# An antibody Fv on the surface of a bacterial HPr family phosphocarrier protein

The target is an HPr family phosphocarrier protein from Bacillota: MVRQIKLTQDQVQKFVSVTSKCDFDIDIYYNRYIVDAKSFLGVYGLDFSKSLAVSYEGYNQELEELLGDLAVAC

The starting design is an antibody Fv, each chain numbered sequentially from its first residue: VH: QVQLVQSGAEVKKPGSSVKVSCKASGGSFSRDAFSWVRQAPGQGLEWMGRIIIIQDKPNYAQKFQGRVTITADKSTSTAYMELSSLRSEDTAVYYCARIEDSYTKYSLAMNYWGQGTLVTVSS VL: DIQMTQSPSSVSASVGDRVTITCRASQGVSDMLAWYQQTPGKAPKLLIYAGSNLYSGVPSRFSGSGSGTDFTLTISSLQPEDFATYYCQQEYYLPDTFGPGTKVDIK

This is the structural model for those sequences.
Amino acid sequence: MVRQIKLTQDQVQKFVSVTSKCDFDIDIYYNRYIVDAKSFLGVYGLDFSKSLAVSYEGYNQELEELLGDLAVAC
Amino acid sequence: QVQLVQSGAEVKKPGSSVKVSCKASGGSFSRDAFSWVRQAPGQGLEWMGRIIIIQDKPNYAQKFQGRVTITADKSTSTAYMELSSLRSEDTAVYYCARIEDSYTKYSLAMNYWGQGTLVTVSS
Amino acid sequence: DIQMTQSPSSVSASVGDRVTITCRASQGVSDMLAWYQQTPGKAPKLLIYAGSNLYSGVPSRFSGSGSGTDFTLTISSLQPEDFATYYCQQEYYLPDTFGPGTKVDIK
């Protein structure tokens, strides 16, 4: 599963709080720069001007709602 | 057990440089960030900059831009701060401080501090 | 840079007193504000992170509140070891900035 999102600095705290509740690994990345989505410092250091890909295998309702709210327009 | 041990006090002449080391033990060095904060005698705390280790990306306060270099060596778990073109007003205690990713998930708060390094700049 | 102010700059208080220290940021910093305690001759130590969260091992008489521009540190019943200088620090905008400090002295 890969979701495209736009993330701002204000949203990092909420983002990590949700990803940290998931019992599966979650990656967030742009190009070849891949970060553990459960790492606050890792996510905080991302380039927020980029569209970010979120990659995971599993299901969590709160995560799906969050990623839907952050989704890049389609 | 997390500890930060800094290099010893230094006396420097104006115009020279100083490089302070901060050896970290415990925790996961590569996932953390390190800030440098100084305190002139009788004064408050002044943030100098931070390096997020996994990003290898230092950020500096504008006041120190061009004079400060913050680096890290993962193989020795050591952070460094180098300040060049020293002046008498750079006389201060220099602290390294650790931002531990696993504890401060939603924060850049500095939860561990080194003992401080006195740098005295005198002619 | 974000300007941080603290009030009062100093306070004289007795053991058992309630002490309230305020911190104001020149722009909103969300809840990305920390409080530090520093006793003379020692490194600062973390009390409160993210505006209101008590750091591990810090006594429950310390509490933080606020968000945006106005933040408060409260010591509900002052103890002898609490005579120190207290600093707020915002971490939302680069560069991080500290308040000027509030000295808590014995009356």
């Amino acid at each position: 599963m890969v979701r495209q999102i736009k993330l701002t600095q204000d949203q990092v705290q909420k983002f990590v709080s949700v990803t940290s509740k998931c019992d599966f690994d979650i990656d967030i990345y742009y190009n070849r720069y891949i970060v553990d989505a459960k790492s606050f410092l890792g996510v905080y250091g991302l380039d927020f001007s980029k569209s970010l890909a979120v990659s995971y295998e599993g299901y969590n309702q709160e995560l799906e709602e969050l990623l839907g709210d952050l989704a890049v327009a389609c | 057990q997390v500890q930060l041990v800094q290099s010893g006090a230094e006396v420097k002449k104006p115009g020279s440089s100083v490089k302070v080391s901060c050896k970290a033990s415990g925790g996961s060095f590569s996932r953390d960030a390190f800030s440098w904060v100084r305190q002139a005698p009788g004064q408050g705390l002044e943030w100098m900059g931070r390096i997020i280790i996994i990003q290898d990306k230092p950020n500096y306060a504008q006041k120190f831009q061009g004079r400060v270099t913050i680096t890290a060596d993962k193989s020795t778990s050591t952070a460094y701060m180098e300040l060049s073109s020293l002046r008498s007003e750079d006389t201060a205690v220099y602290y390294c401080a650790r931002i531990e990713d696993s504890y401060t998930k939603y924060s850049l708060a500095m939860n561990y501090w080194g003992q401080g390094t006195l740098v005295t700049v005198s002619s | 840079d974000i300007q941080m102010t603290q009030s009062p700059s100093s306070v004289s208080a007795s053991v058992g007193d309630r002490v309230t220290i305020t911190c104001r940021a020149s722009q909103g910093v969300s809840d990305m504000l920390a409080w530090y305690q520093q006793t003379p001759g020692k490194a600062p130590k973390l009390l409160i992170y993210a505006g209101s969260n008590l750091y591990s091992g810090v006594p429950s008489r310390f509490s933080g509140s606020g968000s945006g521009t106005d933040f408060t540190l409260t010591i509900s019943s002052l103890q002898p070891e609490d005579f120190a200088t207290y600093y707020c620090q915002q971490e939302y905008y680069l560069p991080d900035t500290f308040g000027p400090g509030t000295k808590v002295d014995i009356k």

Every structure and every effect on binding described here is computed, read from how a structure prediction model judges the interface, and none is measured; whether any of these designs really binds is unknown.

## The heavy H3 loop against the S39 to L41 segment

The first variant joins heavy D101Y + L108W, both in H3. In the template, D101 hydrogen-bonds to target S39 and to the backbone of target F40 and L41, where a loop runs into a helix. L108 rests against target F40 and Y44. Computed binding goes down sharply, and the template stays as it was. The model no longer places the complex with confidence, so no new contacts can be read. A likely reason is that tyrosine is bulkier than aspartate and lacks its charge, although L108W may share the blame.

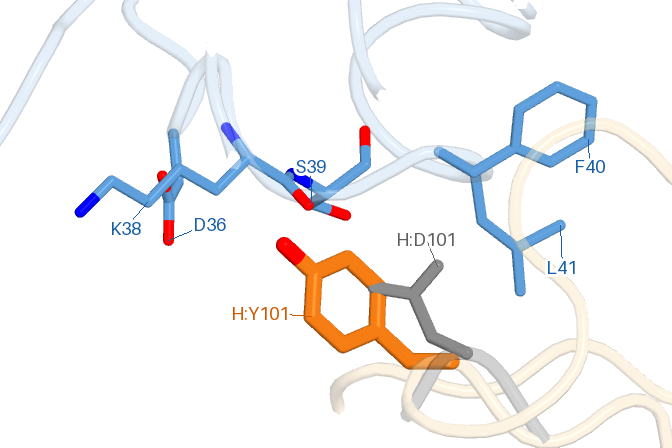
Close-up of heavy D101Y laid onto the earlier design's pose, with the old side chain in gray, the new one in orange and target residues D36, K38, S39, F40 and L41 in blue. Dashes in these pictures mark polar contacts in a single prediction; only those that persist from model to model count as bonds in the text.

The next variant pairs heavy D101L + S107N. The same aspartate is replaced, this time by a nonpolar residue, while S107, its neighbor in H3, only grazes target F40. The pair is predicted to destabilize the complex severely, so neither mutation is kept. Again the predicted placement is unreliable. Leucine's side chain cannot form hydrogen bonds, which probably leaves the polar groups around target S39 unsatisfied.

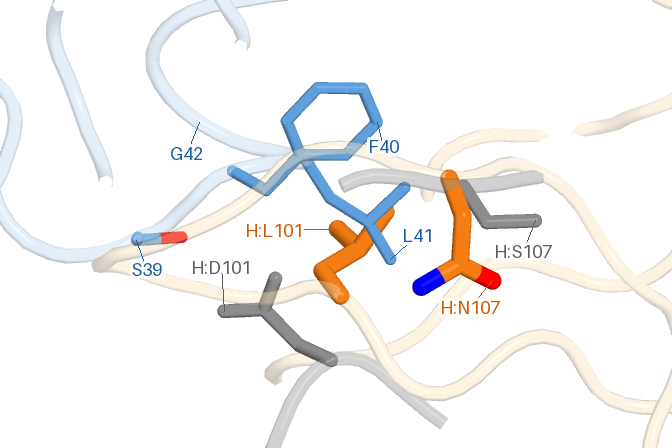
Close-up of heavy D101L + S107N laid onto the earlier design's pose, with target residues S39, F40, L41 and G42.

Heavy S107N returns in the next variant, now beside light D31T. Light D31 sits in L1 and makes only slight contact with target Q13, on a helix. Computed binding is essentially unchanged, and the template is retained. N107 still grazes F40, and T31 still grazes Q13. Positions that touch the target so lightly probably have little to lose. The result also shifts suspicion for the previous loss toward D101L, since S107N is tolerated here.

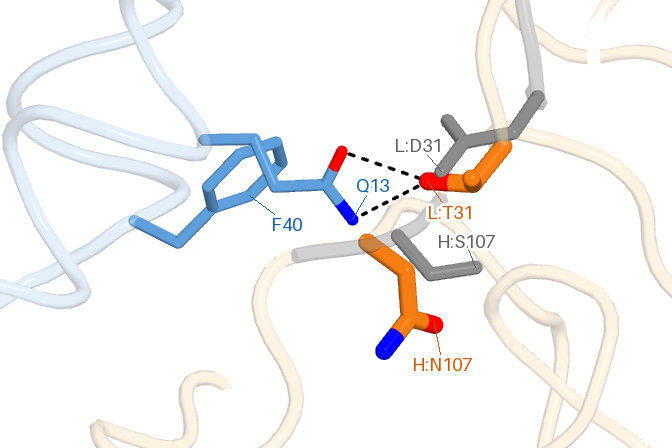
Close-up of light D31T + heavy S107N, with target residues Q13 and F40.

## The heavy H1 and H2 loops around L41 and Y44

Heavy D32F + I52P moves to the other heavy-chain loops. D32, in H1, lightly touches target L41; I52, in H2, lies against target Y44, and both target residues are helical. Computed binding goes down by a large margin, and the template does not change. The interface is not confidently modelled, so the new contacts are unknown. Proline stiffens a loop and is smaller than isoleucine, which may cost the contact with Y44, but the pair does not separate this from the effect of F32.

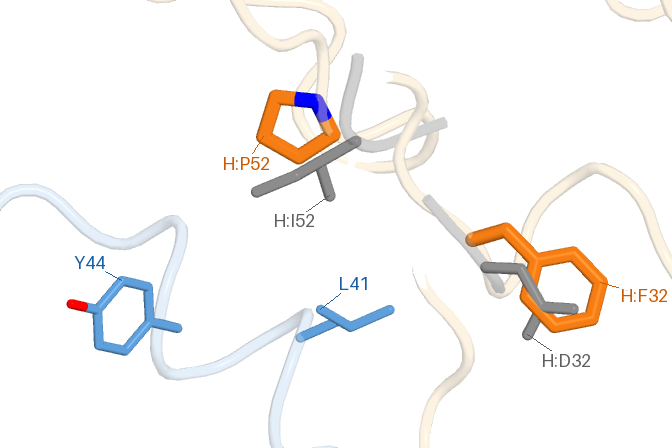
Close-up of heavy I52P + D32F, with target residues L41 and Y44.

Four mutations come together next: heavy R31Y + A33G + Y106K and light M32S. Heavy R31, in H1, grazes target D36, S39 and L41, while heavy A33 sits against L41. Heavy Y106, in H3, covers target Q13, V16 and S17 on a helix, and light M32, in L1, meets target F40. The set is predicted to destabilize the complex strongly and is dropped. With no dependable placement, the individual effects cannot be told apart. One plausible contributor is K106, which brings a positive charge toward nonpolar V16.

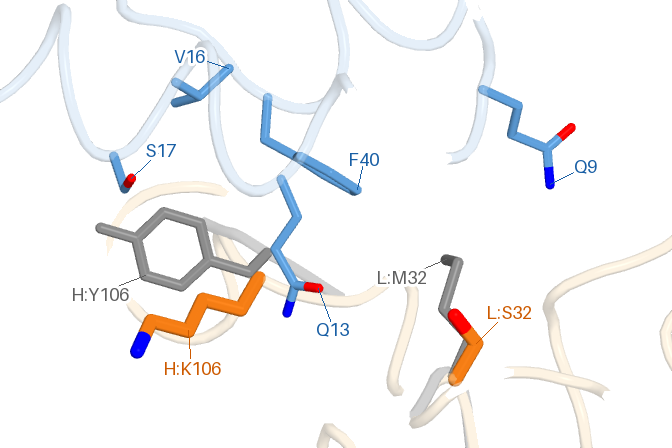
Close-up of heavy Y106K + light M32S laid onto the earlier design's pose, with target residues Q9, Q13, V16, S17 and F40.

The next variant is heavy Q55N + N111D. Q55, in H2, lies over target Y33, on a strand, and helical G45. N111, at the far end of H3, has no lasting contact with the target. Computed binding holds level, and the template carries on without either mutation. The shorter N55 loses Y33 and only brushes G45, while heavy I52 now also reaches L41. That new nonpolar contact may offset what N55 gives up.

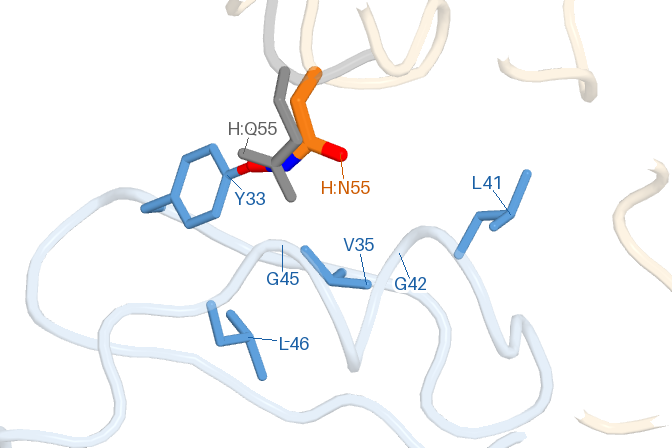
Close-up of heavy Q55N, with target residues Y33, V35, L41, G42, G45 and L46.

Heavy D32T + S107V revisits two positions of light contact: D32 beside target L41 and S107 beside target F40. Computed binding drops steeply, and both mutations are left behind. The model offers no trustworthy placement. Because the old residues touch the target so little, their contacts do not explain the size of the loss.

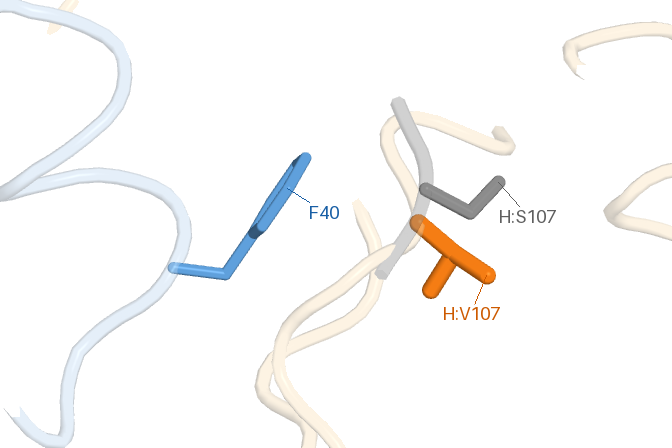
Close-up of heavy S107V laid onto the earlier design's pose, with target residue F40.

## The center of heavy H3 and its light-chain neighbor

Heavy L108G + light D31S combines a central H3 residue with one in L1. L108 spans target F40 and Y44; light D31 lies near target Q13. The variant is predicted to destabilize the complex by a wide margin, and the template stands. Its placement is too uncertain to yield contacts. Glycine has no side chain to set against the two aromatic residues, which probably matters more than the change at light 31, where threonine is tolerated.

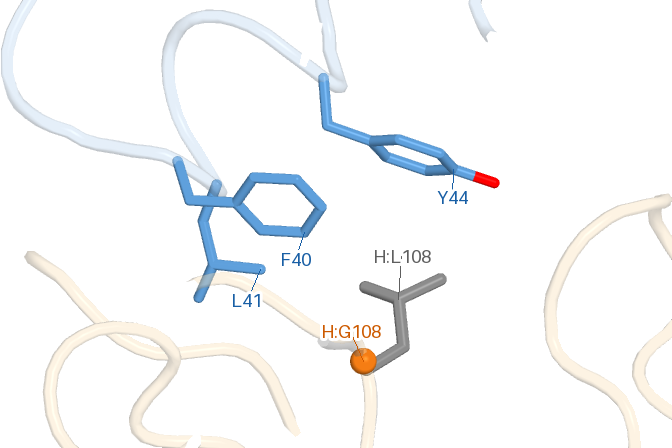
Close-up of heavy L108G laid onto the earlier design's pose, with target residues F40, L41 and Y44.

Heavy A33T + I52V makes two modest changes in H1 and H2. A33 touches target L41, and I52 touches target Y44. Computed binding falls heavily, so the template keeps alanine and isoleucine. No confident arrangement emerges. Both swaps are small, and the contacts alone do not show why their combination should cost so much.

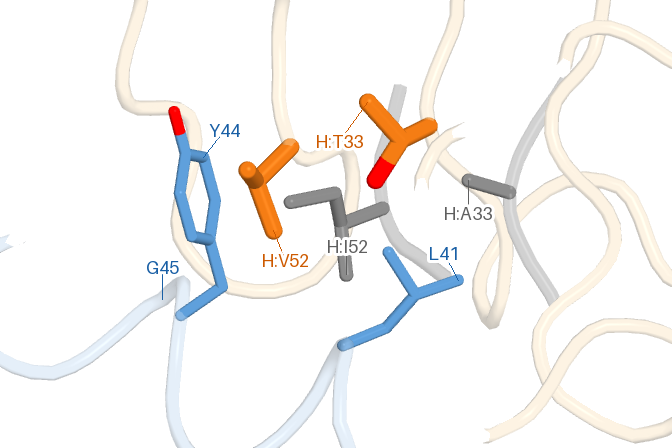
Close-up of heavy I52V + A33T, with target residues L41, Y44 and G45.

In heavy I99T + S107P, both mutations lie in H3. I99 presses against target L41, and S107 skims target F40. The outcome is a large predicted loss, and the template is again unaltered. The new residues cannot be placed reliably. Threonine is more polar than isoleucine and so probably a poorer partner for L41, though the proline may contribute too.

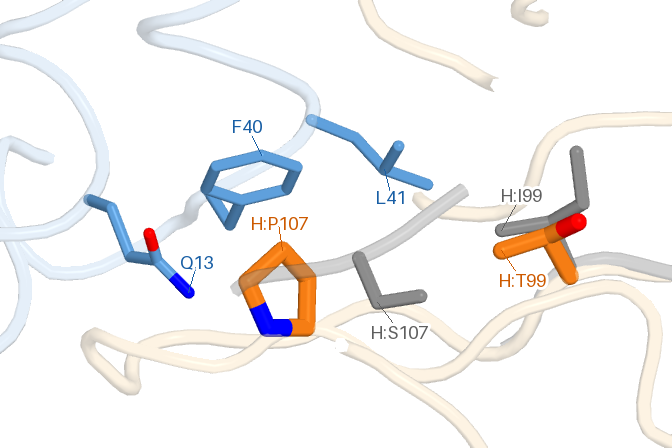
Close-up of heavy S107P + I99T laid onto the earlier design's pose, with target residues Q13, F40 and L41.

Heavy Y106Q + light D31N turns to the helix carrying target Q13. Y106 covers Q13, V16 and S17, and light D31 barely meets Q13. Computed binding goes up, and both mutations enter the template. The backbone of heavy Q106 now hydrogen-bonds to Q13, while its side chain lies against V16 and F40. Light N31 also gains a hydrogen bond to Q13. A neutral, polar asparagine plausibly suits a glutamine, but the two mutations share the credit.

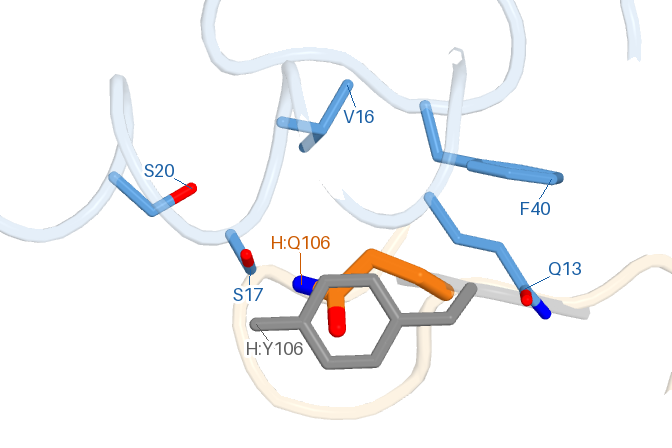
Close-up of heavy Y106Q, with target residues Q13, V16, S17, S20 and F40.

## Heavy H2 over the strands, and light L3 beside D10

The next variant carries heavy Q55Y + light Y92F. In the updated template, Q55 touches only target G45. Light Y92, in L3, contacts helical target D10, and its backbone hydrogen-bonds to target Q9. The pair is predicted to stabilize the complex, and it becomes part of the template. Heavy Y55 now spans target Y33, V35, G42 and G45, and its side chain hydrogen-bonds to the backbone of G42. Heavy R31 also forms a salt bridge with target D36. Light F92 keeps the backbone bond to Q9 but loses D10, so the broad aromatic surface of Y55 is the likelier source of the gain.

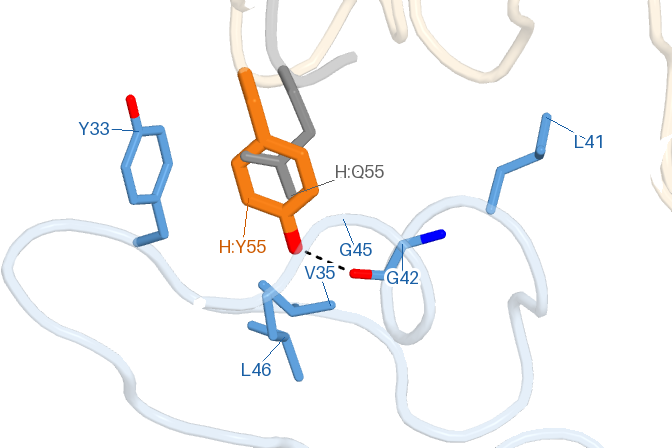
Close-up of heavy Q55Y, with target residues Y33, V35, L41, G42, G45 and L46.

Heavy A33Y + light F92Q follows. A33 still sits on target L41, and F92 holds target Q9 through its backbone. Computed binding stays about where it was, so the template retains A33 and F92. The larger Y33 remains on L41 and hydrogen-bonds to the backbone of L41 and G45, and heavy Q106 gains a hydrogen bond to target S17. In exchange, heavy Y55 loses G42 and heavy L108 loses F40. The gains and losses probably cancel. Light Q92 keeps the backbone bond to Q9, as expected for a contact that does not use the side chain.

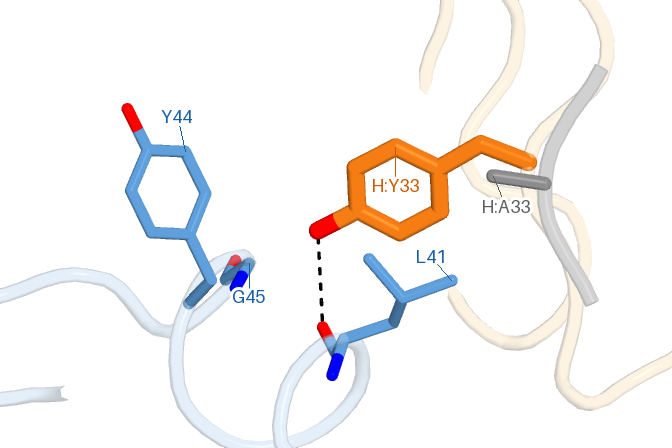
Close-up of heavy A33Y, with target residues L41, Y44 and G45.

## Where heavy H3 and light L1 meet the helices

Heavy Q106L + light M32R changes two residues near target F40. Q106 lies on target V16 and F40 with its backbone bonded to Q13; light M32 touches Q13 and F40. Computed binding goes up, and the template takes on both mutations. L106 keeps the backbone bond and covers V16, S17 and F40. Light R32 makes only passing contact with Q9, Q13, F40 and Y44. Nonpolar leucine probably suits V16 and F40 better than glutamine does, though R32 changes at the same time.

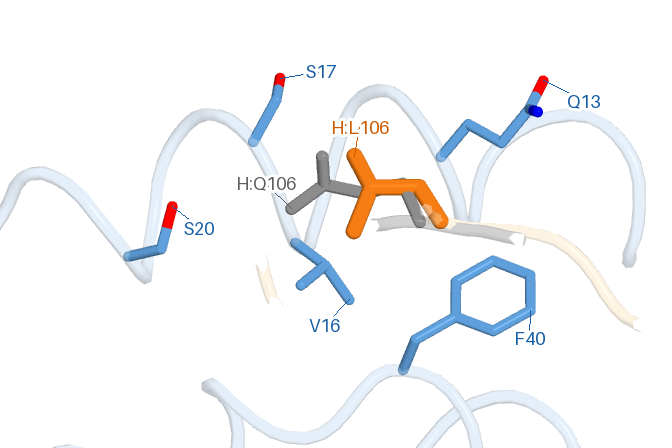
Close-up of heavy Q106L, with target residues Q13, V16, S17, S20 and F40.

In heavy Y55K + L108M, Y55 covers target Y33, G42 and G45 and bonds to the backbone of G42, while L108 lies on F40 and Y44. The pair is predicted to destabilize the complex greatly, and the template keeps Y55 and L108. K55 retains contact only with G45, adding a hydrogen bond to its backbone. M108 still meets F40 and Y44 and also reaches L41. The loss therefore seems more likely to come from position 55, where a flexible charged chain replaces an aromatic ring, but the pair does not prove it.

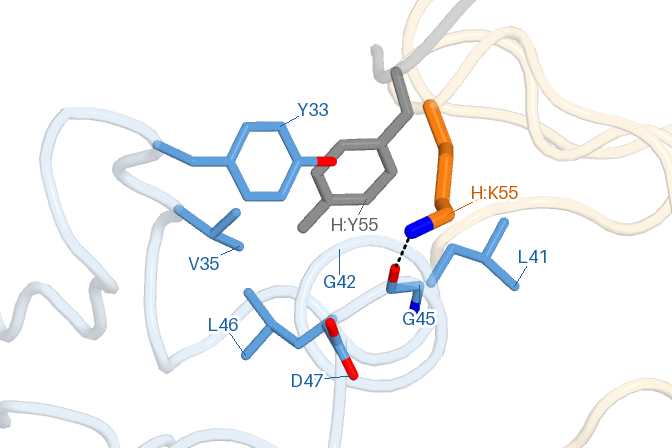
Close-up of heavy Y55K, with target residues Y33, V35, L41, G42, G45, L46 and D47.

Another variant unites heavy L108V with light R32E + E91S + F92Y. L108 touches target F40 and Y44; light R32 brushes Q9, Q13, F40 and Y44; light E91, in L3, grazes Q9 and Y44; and light F92 lies on D10 with its backbone bonded to Q9. Computed binding goes up, and all four mutations join the template. V108 now touches Y44 alone. Light E32 hydrogen-bonds to Q9, the backbone of light S91 bonds to Y44, and Y92 regains a hydrogen bond to D10 while keeping its other contacts. The added polar contacts from the light chain probably outweigh the smaller surface of V108, but no single mutation can claim the result.

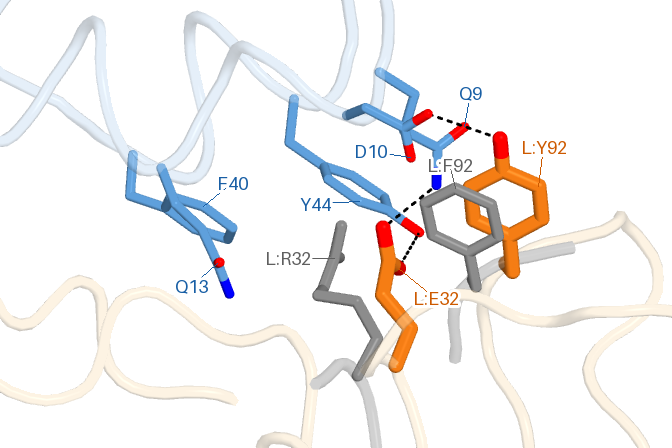
Close-up of light F92Y + R32E, with target residues Q9, D10, Q13, F40 and Y44.

This variant is the best design overall, and it is predicted to bind far better than the starting design. It differs from the start by heavy Q55Y + Y106L + L108V and light D31N + M32E + E91S: VH: QVQLVQSGAEVKKPGSSVKVSCKASGGSFSRDAFSWVRQAPGQGLEWMGRIIIIYDKPNYAQKFQGRVTITADKSTSTAYMELSSLRSEDTAVYYCARIEDSYTKLSVAMNYWGQGTLVTVSS VL: DIQMTQSPSSVSASVGDRVTITCRASQGVSNELAWYQQTPGKAPKLLIYAGSNLYSGVPSRFSGSGSGTDFTLTISSLQPEDFATYYCQQSYYLPDTFGPGTKVDIK

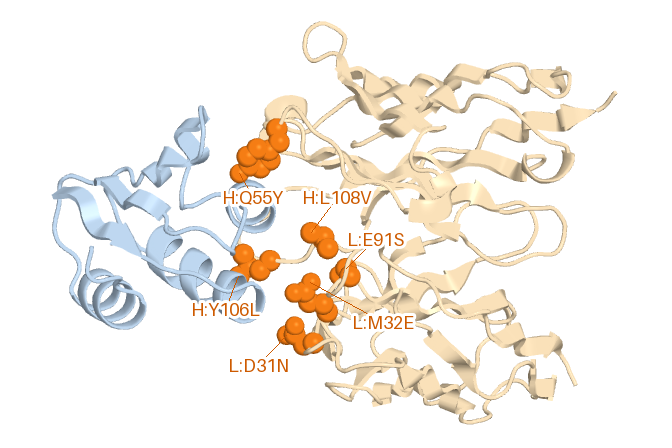
The whole final complex, with the target in pale blue, the binder in pale orange and the side chains that differ from the start shown as orange spheres.

## What this target wants from a binder

The predictions favor a heavy chain that combines one firm polar anchor with a nonpolar center. Heavy D101 is that anchor, bonding to target S39 and the backbone of F40 and L41; both replacements tried there, tyrosine and leucine, accompany large losses. Around target L41 and Y44, the predictions favor isoleucine at heavy 52 and 99. Heavy 33 works as alanine, and tyrosine is tolerated, while glycine and threonine appear only in variants that fare badly.

Heavy 55 does best as a tyrosine reaching across the strands to G42 and G45. Glutamine and asparagine are acceptable, but lysine is best avoided. Nearby, heavy R31 pairs with target D36, and heavy D56, never varied, pairs with target R32 and also bonds to Y33.

Against target V16 and F40, heavy 106 favors leucine, with glutamine workable and lysine suspect. Heavy 108 favors a compact nonpolar residue, valine or leucine; glycine and tryptophan look unfavorable, and methionine remains unresolved. Heavy 107 accepts asparagine, but valine and proline there come with large losses that their partners may have caused.

The light chain's task is mainly polar. Asparagine at light 31 suits target Q13, glutamate at light 32 suits Q9, and tyrosine at light 92 can reach D10, though phenylalanine is tolerated there. Since nearly every mutation was tested in company, these preferences are best treated as computed leads, to be checked one position at a time.